# Antibody substitutions against a TraR/DksA-family regulator

The starting design is an antibody Fv modelled against a TraR/DksA-family transcriptional regulator from Desulfovibrionaceae. Nothing is measured in a lab: structures and outcomes alike are computed.

Target: MNDADRDRMKRCLAEEMERCRAEIARLETTADPVAVDSAVGRLSRMDTLVNQGVSGQSLSKARRRLLLLDRALRNADYPGFGECVECGNPIPVKRLLLVPETEYCVHCAPE

Starting design: VH: QVQLVQSGAEVAKPGTSVKLSCKASGYIFTKFNMQWVKQRPGQGLEWIGTISPSDGSTGYAQKFQGKATLTADKSSKTVYMHLSSLASEDSAVYYCARTRILPGSGMAYWGQGTSVTVSS VL: DIVMTQSHLSMSTSLGDPVSITCKASQDVDKDLAWYQQKPGQSPRRLIYSELPRAIGVPDRFTGSGAGTDFTFTISSVQAEDLAVYYCQQDKSDPLTFGGGTKLEIK

Computed backbone of the complex, before any changes:
């Protein structure tokens, strides 16, 4: 990867990390247990529990993405950055710009 | 798919030498490093050294300086380890393991191991 | 050289119970630590690297935590197939070094 593309990817990673941190903060607010008045109907409590479950899954996914973005940024100056961890082929910059945390080319990506 | 296939078991007399091989497939051979690891019977894992197939550069644990020599052949995608002056403490299973050149990934792919037995 | 110490040579547990295996580095290795499982007669298998949750194909009951010098590998609910020796390994600097291993025995 040339220096220009490397600098572009480092900026992209930093921007995506900031977006990811904001999303985590938002999901942490939604995932907090909602104080449920015993006078509130059972359906209202059920809807709240379902939303907390969905937010918990989204929070876990966002936290994992942040770890992957952080690892990518820490590795951005090393030889082999932007190369597939399975086969060693370069990952196209267009793909890295869309999914900056990826370590896989399309052929090796897990389904 | 990444695969590392190691050469067959060796039986050798003390004071002789052996050359073990690790053939790689399923990836760009020169884009990754190869590690070698020793495991004596019933004992833990011990790092021997590393080779970069792209330029042949090597590094060794101090204990294996002069004992082990790593080389790589790009055309056959094979790494070799030469063990010299064999003694009973060299009786072990020897593994090759592939690593990224990026730090912090560990050894993702391992060969099946080659048993070396040194007997009088 | 960075010495990696696993204080327990073996641990015995019951199926379904959690277990934690510890590893200490003699120097700060940041998060550059991997965990391996070695079953009898097999090559080591990487389970955890660099605090990422799991390598591909590794069950979600395996987790790793820690940074710097103190690291923990946890199996949340031990299964019969988890009978193995577990090794930590630092990947911070050469020479790469392994812990002495912890054998997990299932009652």

Numbering is sequential along each chain. Antibody residues are marked VH or VL; unmarked residues are the target's.

CDR-H1 lies along the target loop running from E83 to N89. CDR-H3 reaches from that loop across Y78 to the helix bearing R71 and N75. CDR-L2 rests against R64, L68 and R71, and also reaches Y104 and P110.

## Candidate 1

Problem: Is VH G26→T + VL P53→T predicted to favour binding or disfavour it?

Solution: Disfavour it. In CDR-L2, VL P53 rests against R64, whereas threonine only grazes R71, and neighbouring VL L52 loses L68. VH position 26, in CDR-H1, stays peripheral. Losing the rigid proline may loosen CDR-L2.

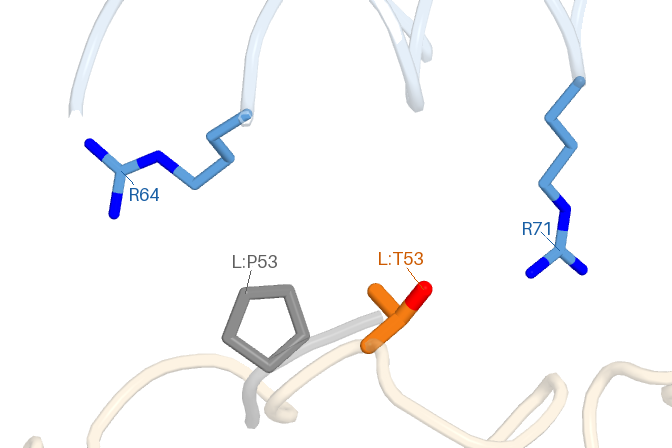
VL P53→T near R64 and R71, with the old side chain gray, the new one orange and target residues blue. Dashes in these pictures mark polar contacts in a single prediction; only those that persist from model to model count as bonds in the text.

## Candidate 2

Problem: Does VH I101→L + VL L52→K represent an improvement in predicted binding?

Solution: Yes, an improvement. The CDR-L2 lysine lies against L67 instead of L68 and R71, while the CDR-H3 leucine only brushes Y78, P79 and G80. VL S50 loses its hydrogen bond to R71, but VH P103 gains one and packs against N75, and VH R100 bonds to the E83 backbone. A better-seated CDR-H3 may explain the gain. Both substitutions are carried forward.

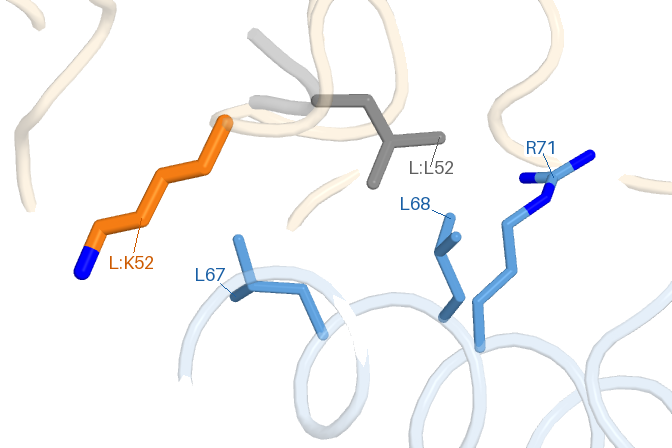
VL L52→K beside L67, L68 and R71.

## Candidate 3

Problem: With VH Y27→W + VH K31→H, is the binder predicted to become less sticky?

Solution: No, about equally sticky. Tryptophan covers C87 as tyrosine does. Histidine still touches E83 but trades the salt bridge for a hydrogen bond to the G88 backbone, perhaps an even exchange. Neither CDR-H1 change is kept.

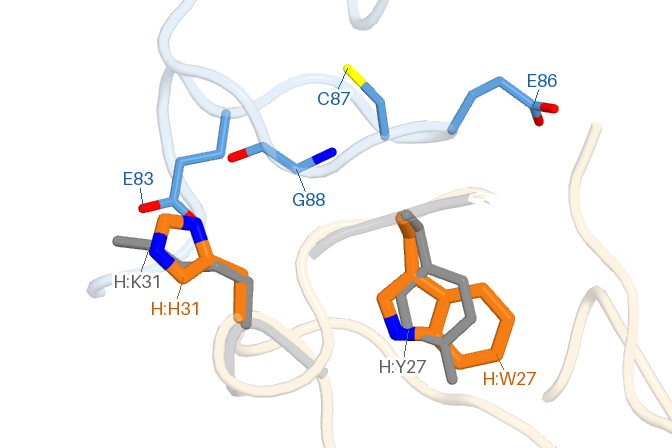
VH Y27→W + VH K31→H with E83, E86, C87 and G88.

## Candidate 4

Problem: Is predicted binding lost with VH L102→N + VL K31→Y?

Solution: Yes, it declines sharply. VH L102 spans N75, Y78, G80 and F81; the polar asparagine hydrogen-bonds to N75 but leaves G80 and F81. In CDR-L1, tyrosine still contacts R74 but cannot reproduce the lysine's salt bridge to D70. Either loss could matter.

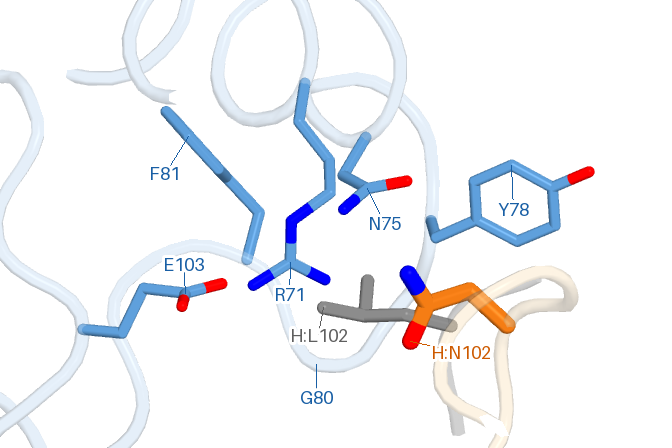
VH L102→N with N75, Y78, G80 and F81.

## Candidate 5

Problem: Does VH T99→D + VL R54→S favour or disfavour modelled binding?

Solution: It disfavours it. VH position 99, in CDR-H3, makes no lasting contact either way. The CDR-L2 serine loses the backbone hydrogen bond that VL R54 makes to R64, and VH R100 lets go of E83 and V85. New contacts elsewhere apparently fail to compensate.

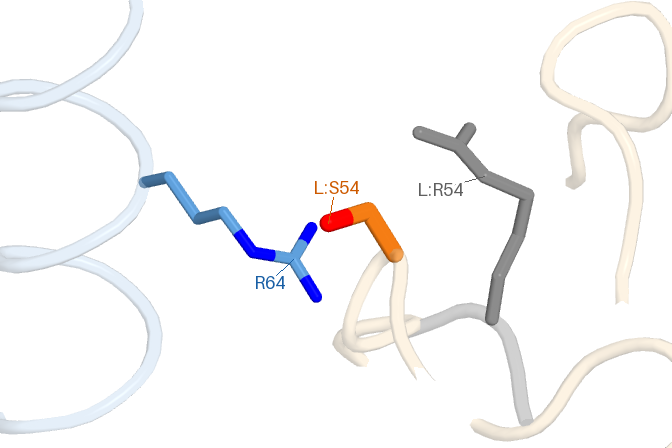
VL R54→S near R64, with the old binder overlaid on the new pose.

## Candidate 6

Problem: Is VH K31→E + VL I56→K expected to improve binding?

Solution: No, it is a regression. Glutamate puts a negative charge by E83, removing the salt bridge. VL I56 lies against Y104 and P110, whereas lysine hydrogen-bonds to E86 and the H107 backbone. The antibody adopts a different pose, which makes individual effects hard to separate.

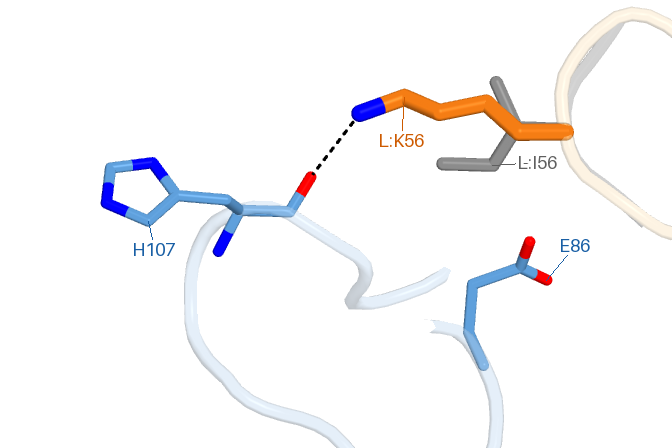
VL I56→K with E86 and H107, the old binder overlaid on the new pose.

## Candidate 7

Problem: Does VH R100→K + VH L102→W make the modelled binder less sticky?

Solution: Yes, less sticky. Lysine keeps the E103 salt bridge and V85 contact but drops the hydrogen bond to the E83 backbone. Tryptophan, despite its size, makes no new contact, and VH P103 loses its hold on R71 and N75. The bulky ring may unsettle CDR-H3.

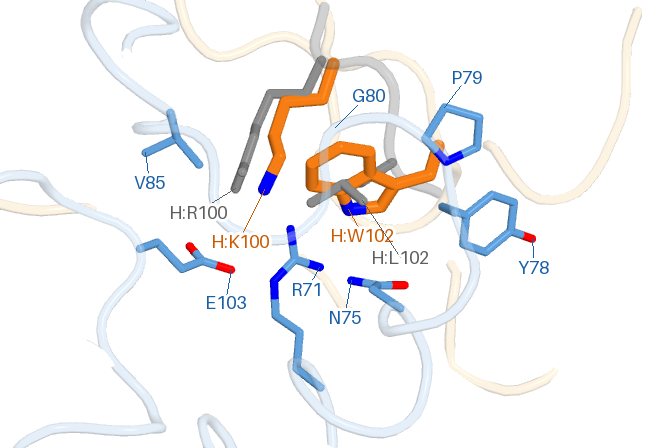
VH R100→K + VH L102→W with R71, N75, Y78, V85 and E103.

## Candidate 8

Problem: Is binding predicted to be lost with VH L101→I + VL K92→Y?

Solution: Yes, it declines. Restoring isoleucine removes the leucine's faint contacts, while VH P103 loses its packing on N75 and VH Y109 its packing on E86. VL position 92, in CDR-L3, has no stable contact before or after. Any effect is probably indirect, perhaps through loop shape.

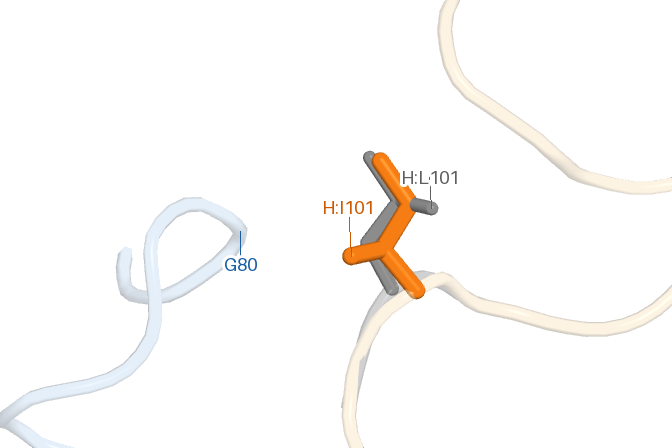
VH L101→I near G80.

## Candidate 9

Problem: Is VH Y27→L + VH L102→F predicted to favour binding or disfavour it?

Solution: Disfavour it strongly. Leucine still touches C87, and phenylalanine keeps N75, Y78 and G80, though not F81. Elsewhere, the VH R100 salt bridge to E103 and the VH P103 hydrogen bond to R71 disappear as other contacts form. That rearrangement may matter more than the modest local changes.

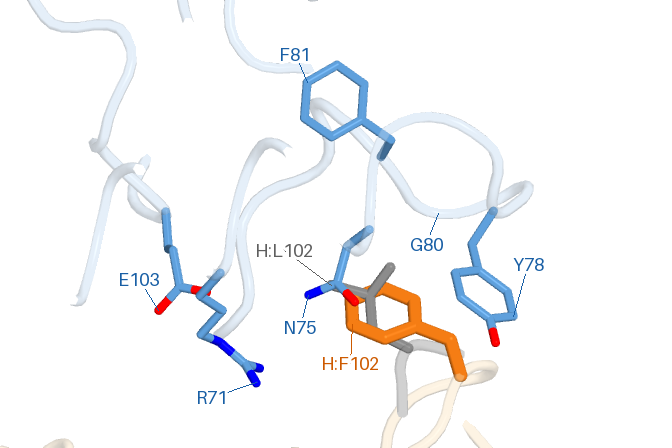
VH L102→F with N75, Y78, G80 and F81.

## Candidate 10

Problem: Does VH G104→S + VL Y49→Q represent an improvement in computed binding?

Solution: No, a regression. Both positions hold R71: VH G104 through a backbone hydrogen bond, and framework residue VL Y49 through packing. Serine hardly reaches R71, glutamine makes no lasting contact, and the VH P103 bond goes too. Releasing this arginine plausibly explains the decline.

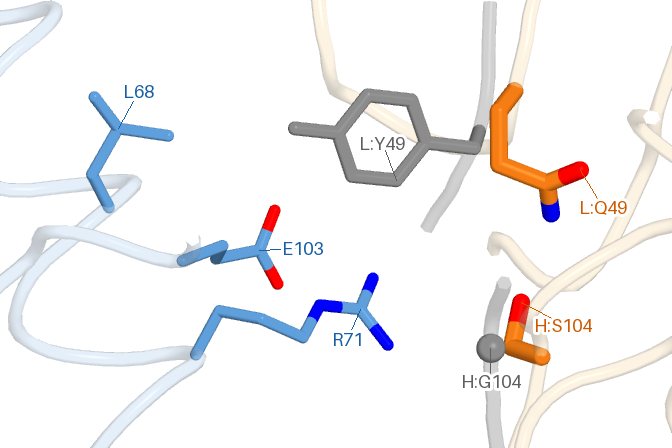
VH G104→S + VL Y49→Q with L68, R71 and E103.

## Candidate 11

Problem: With VH R100→F + VH L101→P, is the binder expected to become less sticky?

Solution: No, stickier. VH R100 forms a salt bridge with E103 but also sits near the like-charged R71. Phenylalanine gives up that bridge and the E83 hydrogen bond, removes the repulsion, and lies across G80, E83, C84 and V85. Proline only skims G80 but may stiffen CDR-H3. The gain belongs to the pair, and both are carried forward.

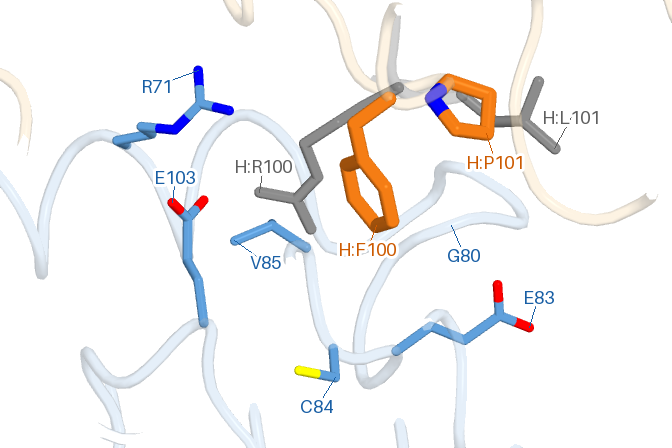
VH R100→F + VH L101→P with R71, G80, E83, C84, V85 and E103.

## Candidate 12

Problem: Is modelled binding lost with VL P53→Y + VL I56→V?

Solution: Yes, it declines. The local contacts do not explain why: tyrosine meets L68 as proline now does, and valine retains Y104 and P110. Farther away, VH P103 and VH G104 lose hydrogen bonds to N75 and R71 respectively, and VL K31 loses its D70 salt bridge, suggesting a shift along the helix.

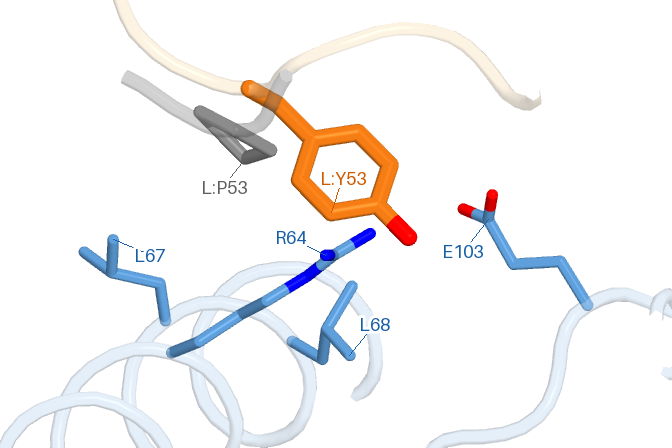
VL P53→Y with R64, L67 and L68.

## Candidate 13

Problem: Does VH L102→V + VL Y49→D favour or disfavour predicted binding?

Solution: It disfavours it. The shorter valine no longer reaches G80. Aspartate replaces the tyrosine's packing on R71 with a salt bridge, but VH P103 loses its hydrogen bonds to R71 and N75. The new charge pair seems insufficient to offset these losses.

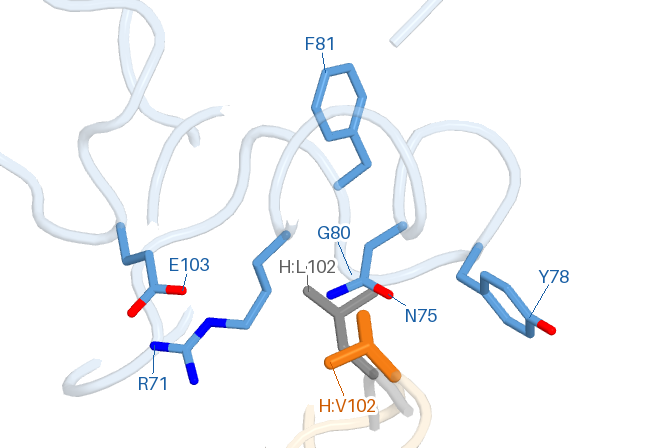
VH L102→V with N75, Y78 and G80.

## Candidate 14

Problem: Is VH F32→V + VH L102→F expected to improve binding?

Solution: No, it is a regression. In CDR-H1, VH F32 covers V85, C87 and G88, and valine holds none of them. The new CDR-H3 phenylalanine adds F81 and V85, but VH F100 loses G80 and E83. Extra contact in one place apparently cannot repay the loss in others.

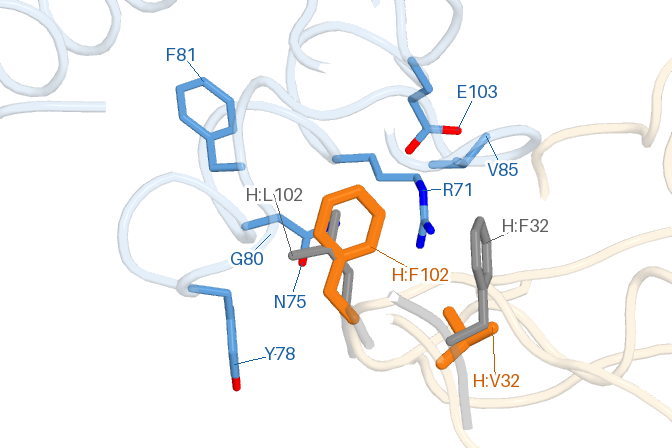
VH F32→V + VH L102→F with N75, Y78, G80, F81 and V85.

## Candidate 15

Problem: Does VH I28→P + VL K31→S make the modelled binder less sticky?

Solution: Yes, far less. In CDR-H1, VH I28 makes a backbone-to-backbone hydrogen bond with C87 and rests on G88 and N89. Proline, which has no backbone NH, keeps only packing on C87. Serine loses the D70 salt bridge and scarcely meets R74. Weakening two separate anchors may explain the large drop.

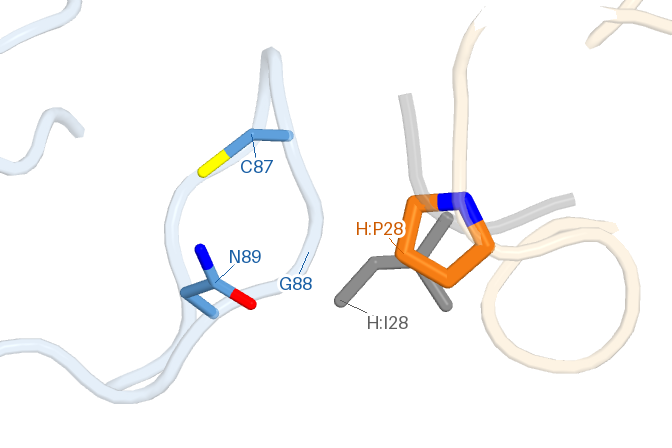
VH I28→P with C87, G88 and N89.

## Candidate 16

Problem: Is predicted binding lost with VH Y27→I + VL Y49→E?

Solution: Yes, it declines steeply. Isoleucine only brushes C87, where tyrosine packs. Glutamate forms a salt bridge with R71 but also approaches the negatively charged E103, and VH P103 loses both hydrogen bonds. As with aspartate, an acid here appears a poor exchange for the ring.

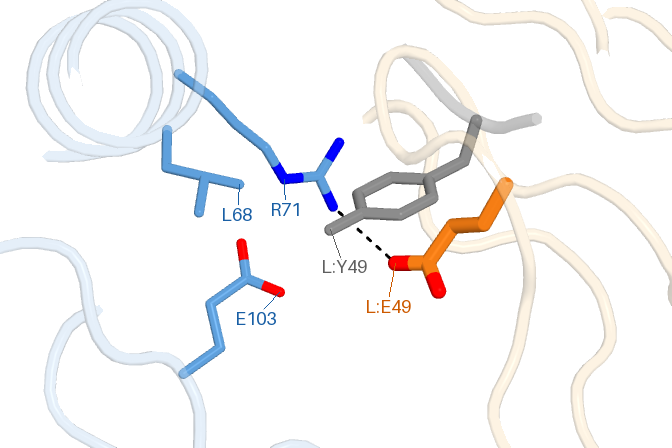
VL Y49→E with L68, R71 and E103.

## Candidate 17

Problem: Is VH P101→W + VL P53→W predicted to favour binding or disfavour it?

Solution: Disfavour it strongly. The VH tryptophan reaches Y78, G80, F81 and V85 and bonds to the E83 backbone, while the VL tryptophan spreads over L67, L68 and R71. However, VH F100 loses G80 and E83. The large rings may displace better contacts, or the loops may need their prolines.

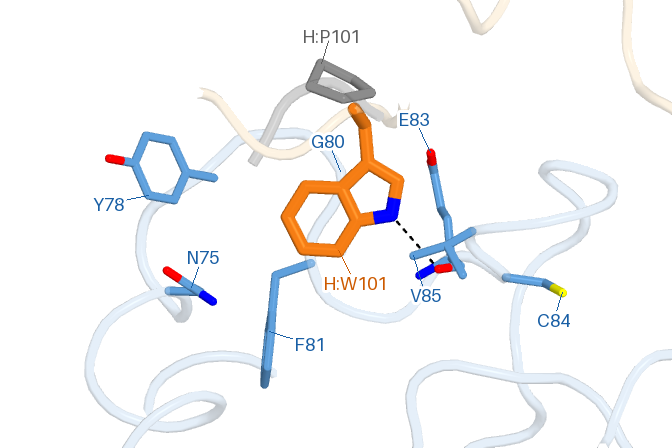
VH P101→W with Y78, G80, F81, E83 and V85.

## The best design

Candidate 11 is the best overall, differing from the start by VH R100→F + VH I101→P + VL L52→K. Its predicted binding is far better than the starting design's, and its interface is modelled with confidence.

Final design: VH: QVQLVQSGAEVAKPGTSVKLSCKASGYIFTKFNMQWVKQRPGQGLEWIGTISPSDGSTGYAQKFQGKATLTADKSSKTVYMHLSSLASEDSAVYYCARTFPLPGSGMAYWGQGTSVTVSS VL: DIVMTQSHLSMSTSLGDPVSITCKASQDVDKDLAWYQQKPGQSPRRLIYSEKPRAIGVPDRFTGSGAGTDFTFTISSVQAEDLAVYYCQQDKSDPLTFGGGTKLEIK

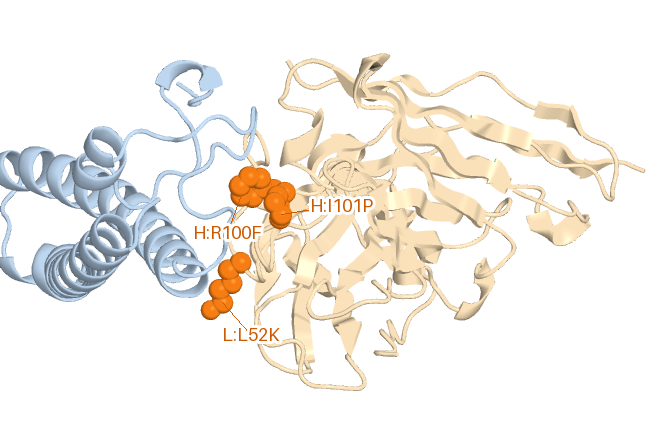
The final complex, with the target pale blue, the binder pale orange and side chains that differ from the start as orange spheres.

## What this target wants

Because substitutions come in pairs, preferences at single positions are inferences.

On the G80–N89 loop, the predictions favour aromatic rings at VH positions 27, 32 and 100, and a residue at VH 28, such as isoleucine, that preserves the backbone bond to C87. VH K31 pairs with E83, though histidine appears tolerable. VH R98 and VH Y109 supply hydrogen bonds around V85 and E86.

Along the helix and Y78, they favour leucine at VH 102, with VH P103 and VH G104 offering backbone hydrogen bonds, VL Y49 packing on R71, and VL K31 pairing with D70. In CDR-L2, they favour VL K52 by L67, VL P53 by L68, VL R54 by R64, and VL I56 against Y104 and P110.

The predictions discourage acids at VL 49 or VH 31, proline at VH 28, and large rings at VH 101, VH 102 or VL 53. New contacts and salt bridges appear to help little when they come at the cost of the existing hold on R71 and the C87 loop.